Mutating an antibody Fv against bacterial ferredoxin

The surface this antibody covered on bacterial ferredoxin, a small electron carrier, was made mostly of loops and short helices. It mixed many acidic side chains with exposed prolines, cysteines and aliphatic residues.

Target sequence: MAFVVAEPCIKCKYTDCVEVCPVDCFHEGPNFLVIDPDECIDCTLCEPECPVTAIFREEELPEKWEHYTELNADLSQDWPVITEQKDPPPDADEWAEVEEKYEHLER

Starting Fv: VH: QITLKESGPTLVKPTQTLTLTCTFSGFSLATDVIMISWIRQPPGKALEWLALIFIKKVLPNNPSLKSRLTVTKDTSKNQVVLTMTNMDPVDTATYYCARWAGGGYYDYWGQGTLVTVSS VL: DIQMTQSPSSLSTSVGDRVTITCRASQGIYSRLAWYQQKPGKAPKLLIYEASTLQSGVASRFSGSGSGTDFTFTISSLQPEDVATYFCQQGYYYSATFGQGTKLEIK

Modelled complex:
Amino acid sequence: MAFVVAEPCIKCKYTDCVEVCPVDCFHEGPNFLVIDPDECIDCTLCEPECPVTAIFREEELPEKWEHYTELNADLSQDWPVITEQKDPPPDADEWAEVEEKYEHLER
Amino acid sequence: QITLKESGPTLVKPTQTLTLTCTFSGFSLATDVIMISWIRQPPGKALEWLALIFIKKVLPNNPSLKSRLTVTKDTSKNQVVLTMTNMDPVDTATYYCARWAGGGYYDYWGQGTLVTVSS
Amino acid sequence: DIQMTQSPSSLSTSVGDRVTITCRASQGIYSRLAWYQQKPGKAPKLLIYEASTLQSGVASRFSGSGSGTDFTFTISSLQPEDVATYFCQQGYYYSATFGQGTKLEIK
């Protein structure tokens, strides 16, 4: 089982989680992060570090976000690995409590 | 057969620096994704987490002890090393190294070494 | 930091009795809780992880339950070799915190 980055990360991309990943399984897009499920070792370190609570163990992922499991697997194949924390997008705080952000995902 | 063993002095004087070594077998820092914590237990008191180290980095140490703690590794010897400066009698404790397993728990522990800080 | 509060601090009961120990976290930790047994002069021994999963090689009379903030550890039928101190540990953050322990004795 792996961890999954879900909708709250879209437009926020705080990257606090990247600093604690022992295997560098995070991959970055323009406004979202994903976890490569084949690289994730289920260490749980990243989950509490996310300021917007976007990271879930696959089996604990809310039903409304079940499609993010496949999305993480697919996008991690295309997106470059990220190994160090970066500044979030300038408007990240505006989006932190916004719901239903899937339509804003940038590829 | 995963084992961990703490080694180092059992008696230090106040203000001295403590150096403890955790030697482990059955897994390797060079090839395995391994996470090791240092944890201490004052006599009759609760366990206190000190630090976590893994292949790529040492995570921030216990903030109450941050300026006094350094944790390093020697992957060729399968060792992690705790250094703690300016020891005080309140630092008297049994010091353990333990493996942090995925899921947030410690599945293998060293036997512990009691360190007494007194004049 | 997450504070872990155990109850009771000590317990004296008879062989064959059911033993219940509770642990409360100062904030939600999902199921990121472990239970340990520690005998005098010995290192802790992991009994239960993920709140309810029995560690390999641990007797089936030990069990755990709970999620969120309230957790319970049970010995279904106390045996003489179970005399020890028991404590919980949260693993939600990598800066783990431990309960103060429950000393278990036999009358």

All structures and binding effects here were predicted by computation, and none was measured in an experiment. H: and L: mark the antibody's heavy and light chains, and residues without a prefix belong to the target. Numbering is sequential along each chain rather than following an antibody scheme. Each mutant was built on and compared with the current lead, initially the starting Fv.

1. H:G102Q replaced a CDR-H3 glycine that grazed D42 and C43. The mutant's predicted affinity was maintained, and the lead stayed as it was. Glutamine packed against both residues, but H:M35 lost its contact with C43, so the changes may have cancelled out.

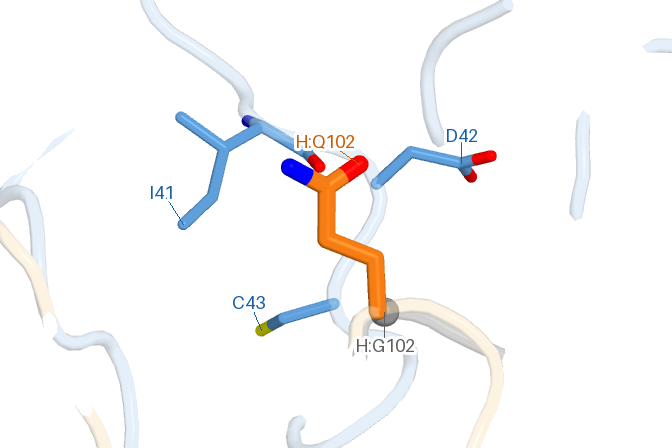
H:G102Q beside I41, D42 and C43, with the old side chain gray, the new one orange and target residues blue. Throughout, dashed lines are the polar contacts of just the one model drawn; the text goes by what most predictions agree on, which may be fewer bonds.

2. L:Y94L changed a CDR-L3 tyrosine that rested on L45. Computed affinity following the mutation turned out about the same. Leucine also reached L45, suggesting that this contact did not require a ring. Elsewhere, gains such as L:R32 meeting T44 came with losses, including the H:K56 salt bridge to D24.

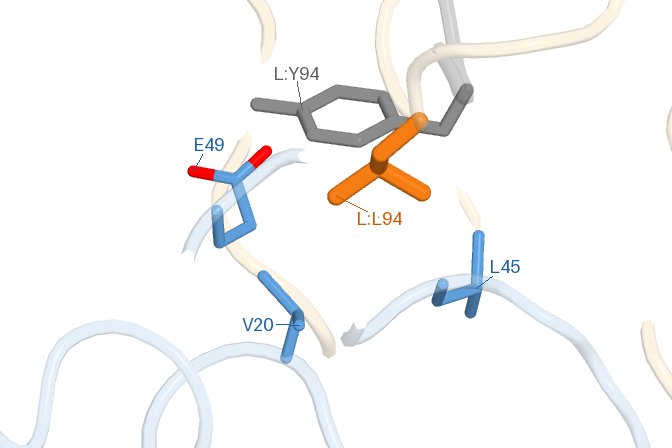
L:Y94L with V20, L45 and E49.

3. L:R32W replaced a CDR-L1 arginine that formed salt bridges with E47 and E60 while lying near the like-charged R57. With this mutation, binding was expected to weaken. No reliable pose emerged, but tryptophan was probably a bulky, poor partner for the two carboxylates.

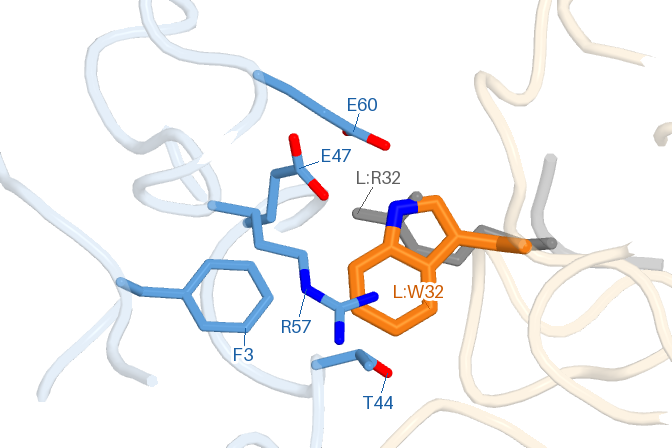
L:R32W with T44, E47, R57 and E60.

4. L:R32Q and L:Y94K together changed that salt-bridging arginine and the tyrosine on L45. The pair was a predicted loss for binding. The complex could not be modelled with confidence, and either the missing positive charge near the glutamates or the new charge beside a leucine could have been responsible.

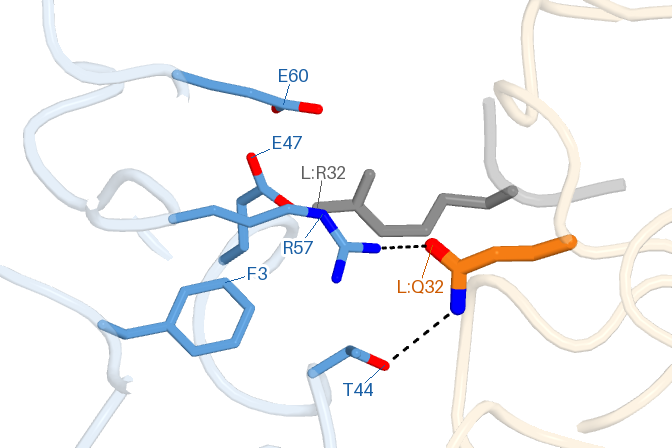
L:R32Q with T44, E47, R57 and E60.

5. H:G103D altered a CDR-H3 glycine in light contact with D42, C43, T44 and R57. Against the current lead, modelled affinity was lower. The binding geometry was uncertain, though repulsion between the new carboxylate and D42 would be a plausible cause.

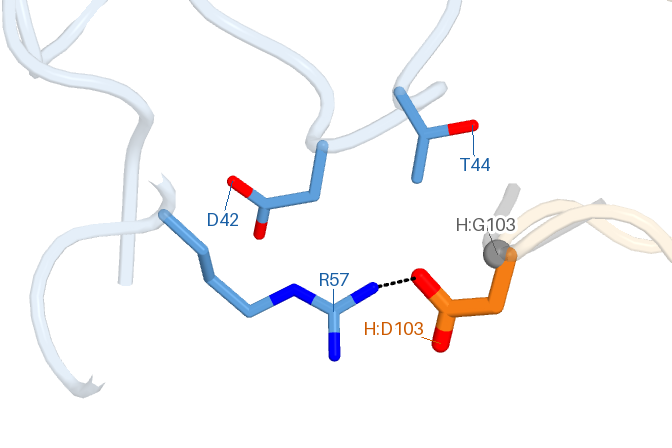
H:G103D with D42, T44 and R57.

6. H:F54M and H:K56M changed two CDR-H2 residues: a phenylalanine lying against P22 and a lysine salt-bridged to D24. In the modelled complex, the pair was affinity-neutral. H:M54 kept the P22 contact, while H:M56 found no lasting partner. Either the salt bridge mattered little here or one mutation offset the other.

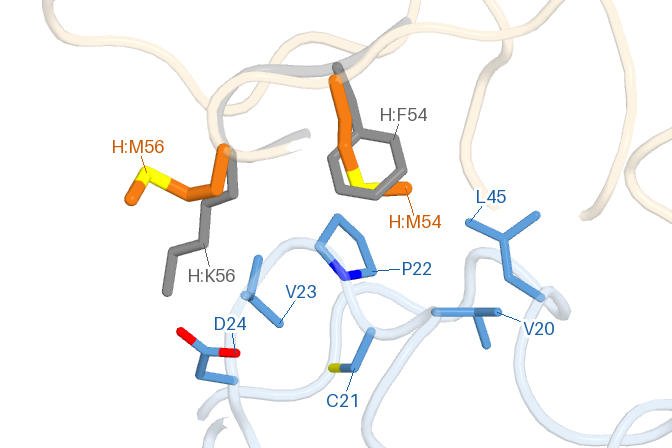
H:F54M and H:K56M with P22, V23, D24 and L45.

7. H:G103L put leucine at the glycine bordering D42, C43, T44 and R57. This mutant's predicted affinity held steady. Leucine leaned on T44 and R57, and its backbone hydrogen-bonded to that of D42. There was apparently room for a side chain, which pointed to charge as aspartate's problem.

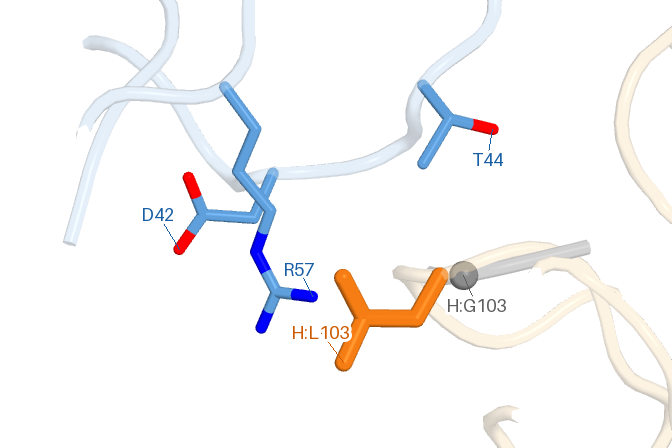
H:G103L with D42, T44 and R57.

8. L:R32Y exchanged the arginine that paired with E47 and E60 for tyrosine. Computed affinity afterwards was essentially unchanged. Tyrosine hydrogen-bonded to E47 and sat against T44. Those contacts, plus relief from repulsion by R57, may have repaid the lost salt bridges in a way tryptophan could not.

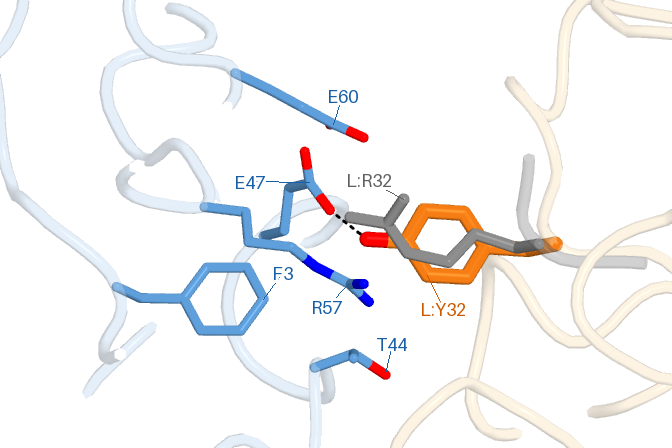
L:R32Y with T44, E47, R57 and E60.

9. H:M35W and H:G103Y placed aromatics at the CDR-H1 methionine touching C43 and the glycine near D42 and T44. When both were applied, binding was predicted to weaken. The model settled on no clear pose. Crowding seemed likely, though it could not be assigned to either ring alone.

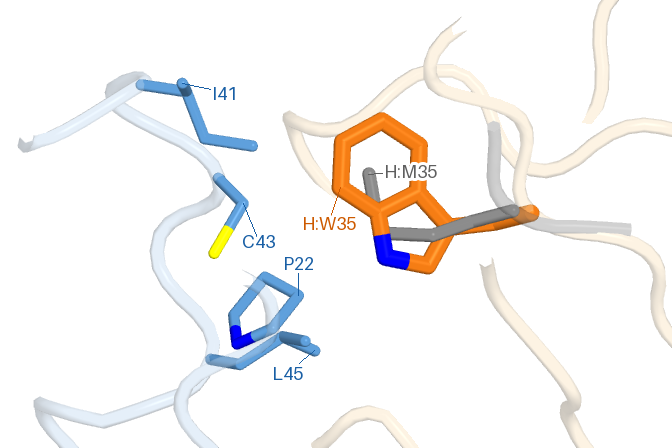
H:M35W with P22, I41, C43 and L45.

10. L:Y92E and L:Y93A replaced two CDR-L3 tyrosines that lay against P48. This was a computed loss for binding, and no dependable complex was obtained. Uncovering the proline could have hurt, as could adding an acid near E47 and E49.

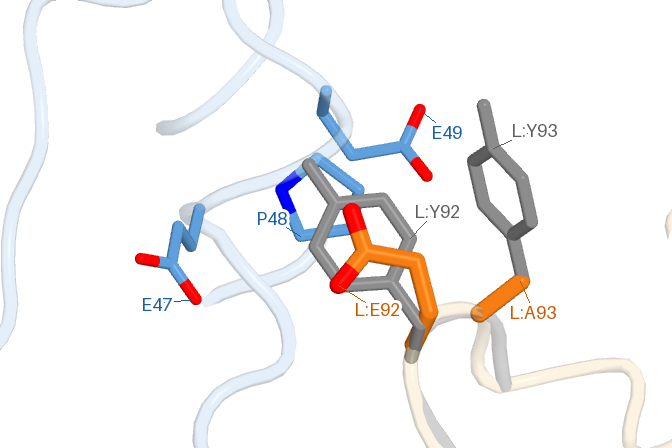
L:Y92E and L:Y93A laid onto the earlier design's pose, with E47, P48 and E49.

11. H:F54T swapped the phenylalanine on P22 for a small, polar threonine. Relative to the current lead, predicted affinity was far higher, and this mutant took its place. Threonine itself only brushed L45, but H:K56 gained hydrogen bonds to the backbone of C21 and T83, and H:W100 gained one to that of C43. Contacts from H:K57 to E19, H:W100 to L45 and L:Y92 to P48 were lost. Removing the ring probably let the surrounding residues settle against the target's main chain.

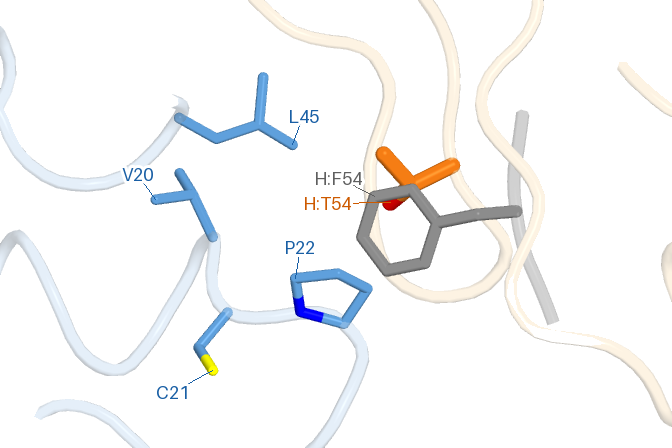
H:F54T with V20, C21, P22 and L45.

12. H:T54I and L:Y93F removed hydroxyls from the threonine near L45 and the tyrosine on P48. For the modelled complex, the combination was affinity-reducing. Isoleucine packed against V20 and L45 and phenylalanine kept P48, so the contacts did not explain the drop, and neither mutation was tested alone.

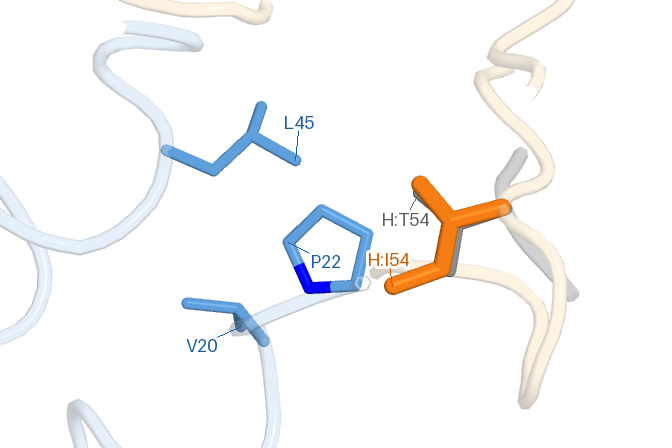
H:T54I with V20, P22 and L45.

13. H:W100M replaced the CDR-H3 tryptophan that hydrogen-bonded to the C43 backbone. The mutant's predicted affinity increased, making it the current lead. Methionine gave up that bond and only skimmed C43 and L45, so the contacts offered no clear reason. A slimmer, flexible side chain may simply have fitted more easily.

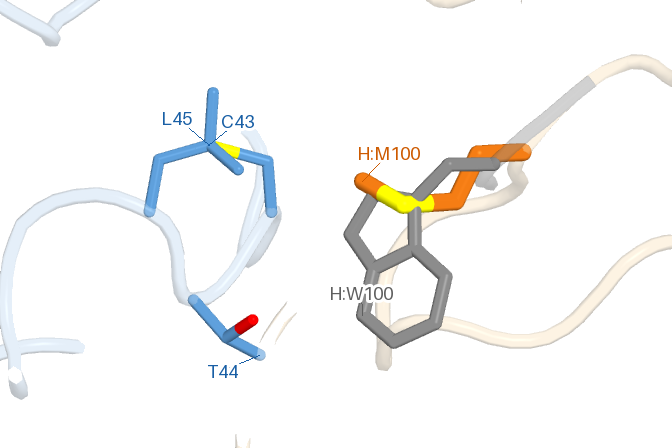
H:W100M with C43, T44 and L45.

14. H:M35Y changed the methionine that now lay against I41 and C43. Computed affinity following the mutation turned out far lower. No trustworthy pose was found, but this and the earlier mutant containing H:M35W suggested too little space for an aromatic ring.

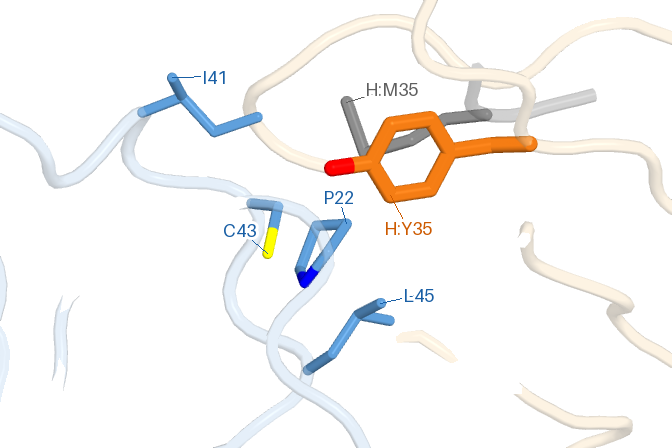
H:M35Y with P22, I41, C43 and L45.

15. H:T54G removed the side chain that lightly touched P22 and L45. Without it, binding was expected to weaken sharply. The pose shifted: glycine grazed P22, H:M35 and H:K56 gained contacts around that proline, and packing was lost from H:V33 to V23, H:M35 to C43 and H:L52 to L45. Threonine may have acted as a spacer or restrained the loop.

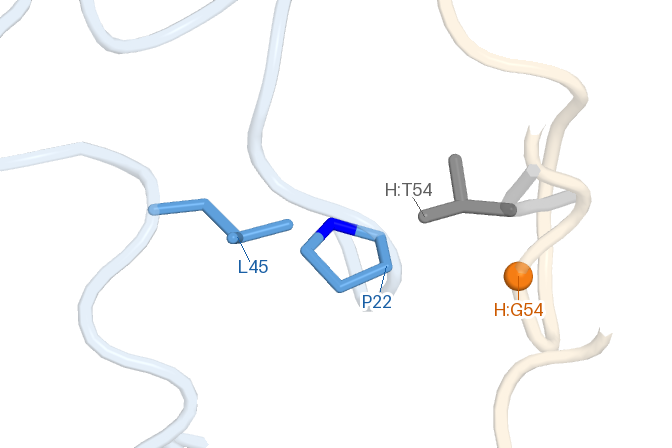
H:T54G with P22 and L45.

16. L:G91A and L:Y92R changed adjacent CDR-L3 residues in marginal contact with T44 and E47, respectively. The pair was a predicted gain for binding and was carried forward. Arginine formed a salt bridge with E47, alanine had no consistent target contact, and H:M100 now packed against C43. The salt bridge would suit this acidic patch, but the two mutations' contributions were not separated.

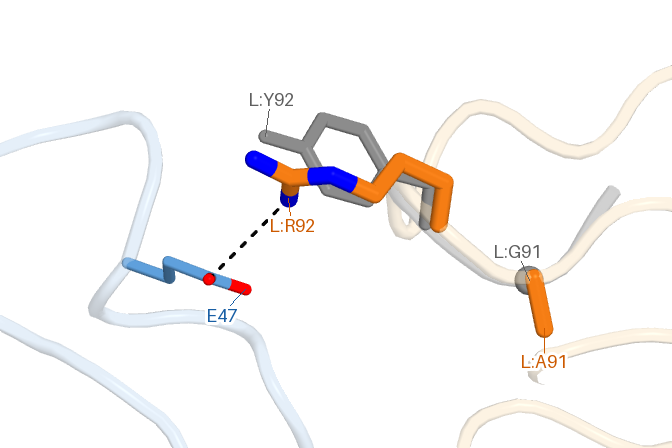
L:Y92R and L:G91A with E47.

17. H:K56Y and H:G103R were made together. The lysine had hydrogen-bonded to the backbone of V18, C21 and T83, rested on E19 and paired with D24, while the glycine shared a backbone hydrogen bond with D42. Compared with the current lead, modelled affinity was far lower. Tyrosine merely lay against P22. Arginine kept the backbone bond and formed salt bridges with D42 and E59, but sat close to R57, and L:E50 ended up near the like-charged E59. Losing the lysine's network was a plausible cause, although repulsion could also have contributed.

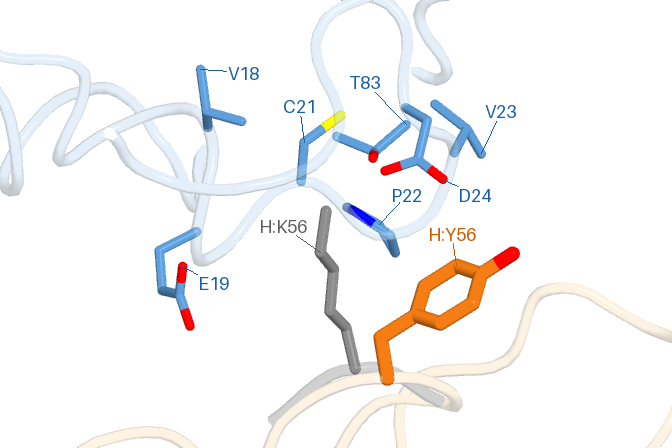
H:K56Y with V18, E19, C21, P22, D24 and T83.

18. H:G102V put valine at the glycine that now skirted I41 and D42. In the complex, this was predicted to be an affinity-reducing change. Valine pressed against D42, and H:M100 lost its packing with C43. Since glutamine had been tolerated in the starting Fv, the trouble may have been branching close to the backbone or the changed surroundings.

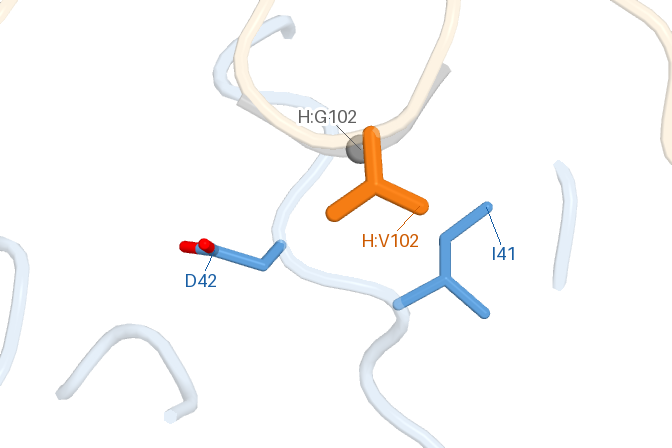
H:G102V with I41 and D42.

The best design overall was mutant 16, carrying H:F54T, H:W100M, L:G91A and L:Y92R. Its predicted binding was far better than the starting Fv's, and its interface was modelled with confidence.

Final Fv: VH: QITLKESGPTLVKPTQTLTLTCTFSGFSLATDVIMISWIRQPPGKALEWLALITIKKVLPNNPSLKSRLTVTKDTSKNQVVLTMTNMDPVDTATYYCARMAGGGYYDYWGQGTLVTVSS VL: DIQMTQSPSSLSTSVGDRVTITCRASQGIYSRLAWYQQKPGKAPKLLIYEASTLQSGVASRFSGSGSGTDFTFTISSLQPEDVATYFCQQARYYSATFGQGTKLEIK

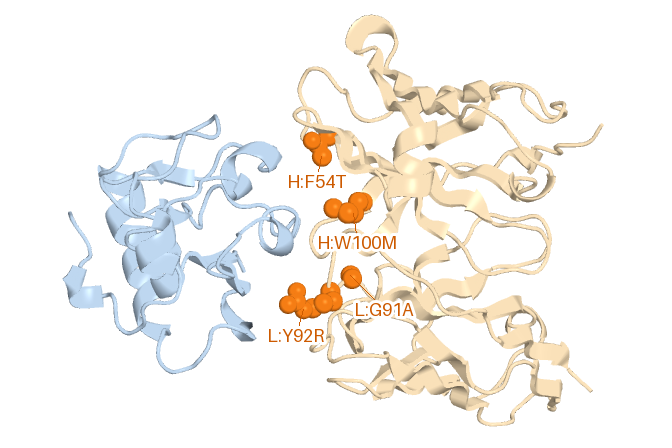
The whole final complex, with the target pale blue, the binder pale orange and the side chains that differ from the start as orange spheres.

On the heavy chain, the predictions favored a small side chain at H:54, where threonine beat both phenylalanine and glycine. Nearby, H:K56 supplied a long, positive side chain that reached D24 and the target backbone, though it was never mutated alone. Around P22, I41, C43 and L45, the preferred design used nonaromatic hydrophobes: flexible methionines at H:35 and H:100, supported by the untested H:V33, H:L52 and H:L59. Glycine was sufficient at H:102 and H:103.

On the light chain, the predictions favored complementary charge, with L:R32 and L:R92 facing the E47 and E60 patch and L:E50 facing R57. Tyrosine was an acceptable substitute at L:32, and L:Y93 and L:Y94 covered P48 and L45. The changes to avoid were aromatics at H:35, tryptophan at L:32, valine at H:102 and an acid at H:103. On the weaker evidence of paired mutations, the predictions also argued against tyrosine at H:56 and against adding an acid to CDR-L3 while stripping its rings from P48.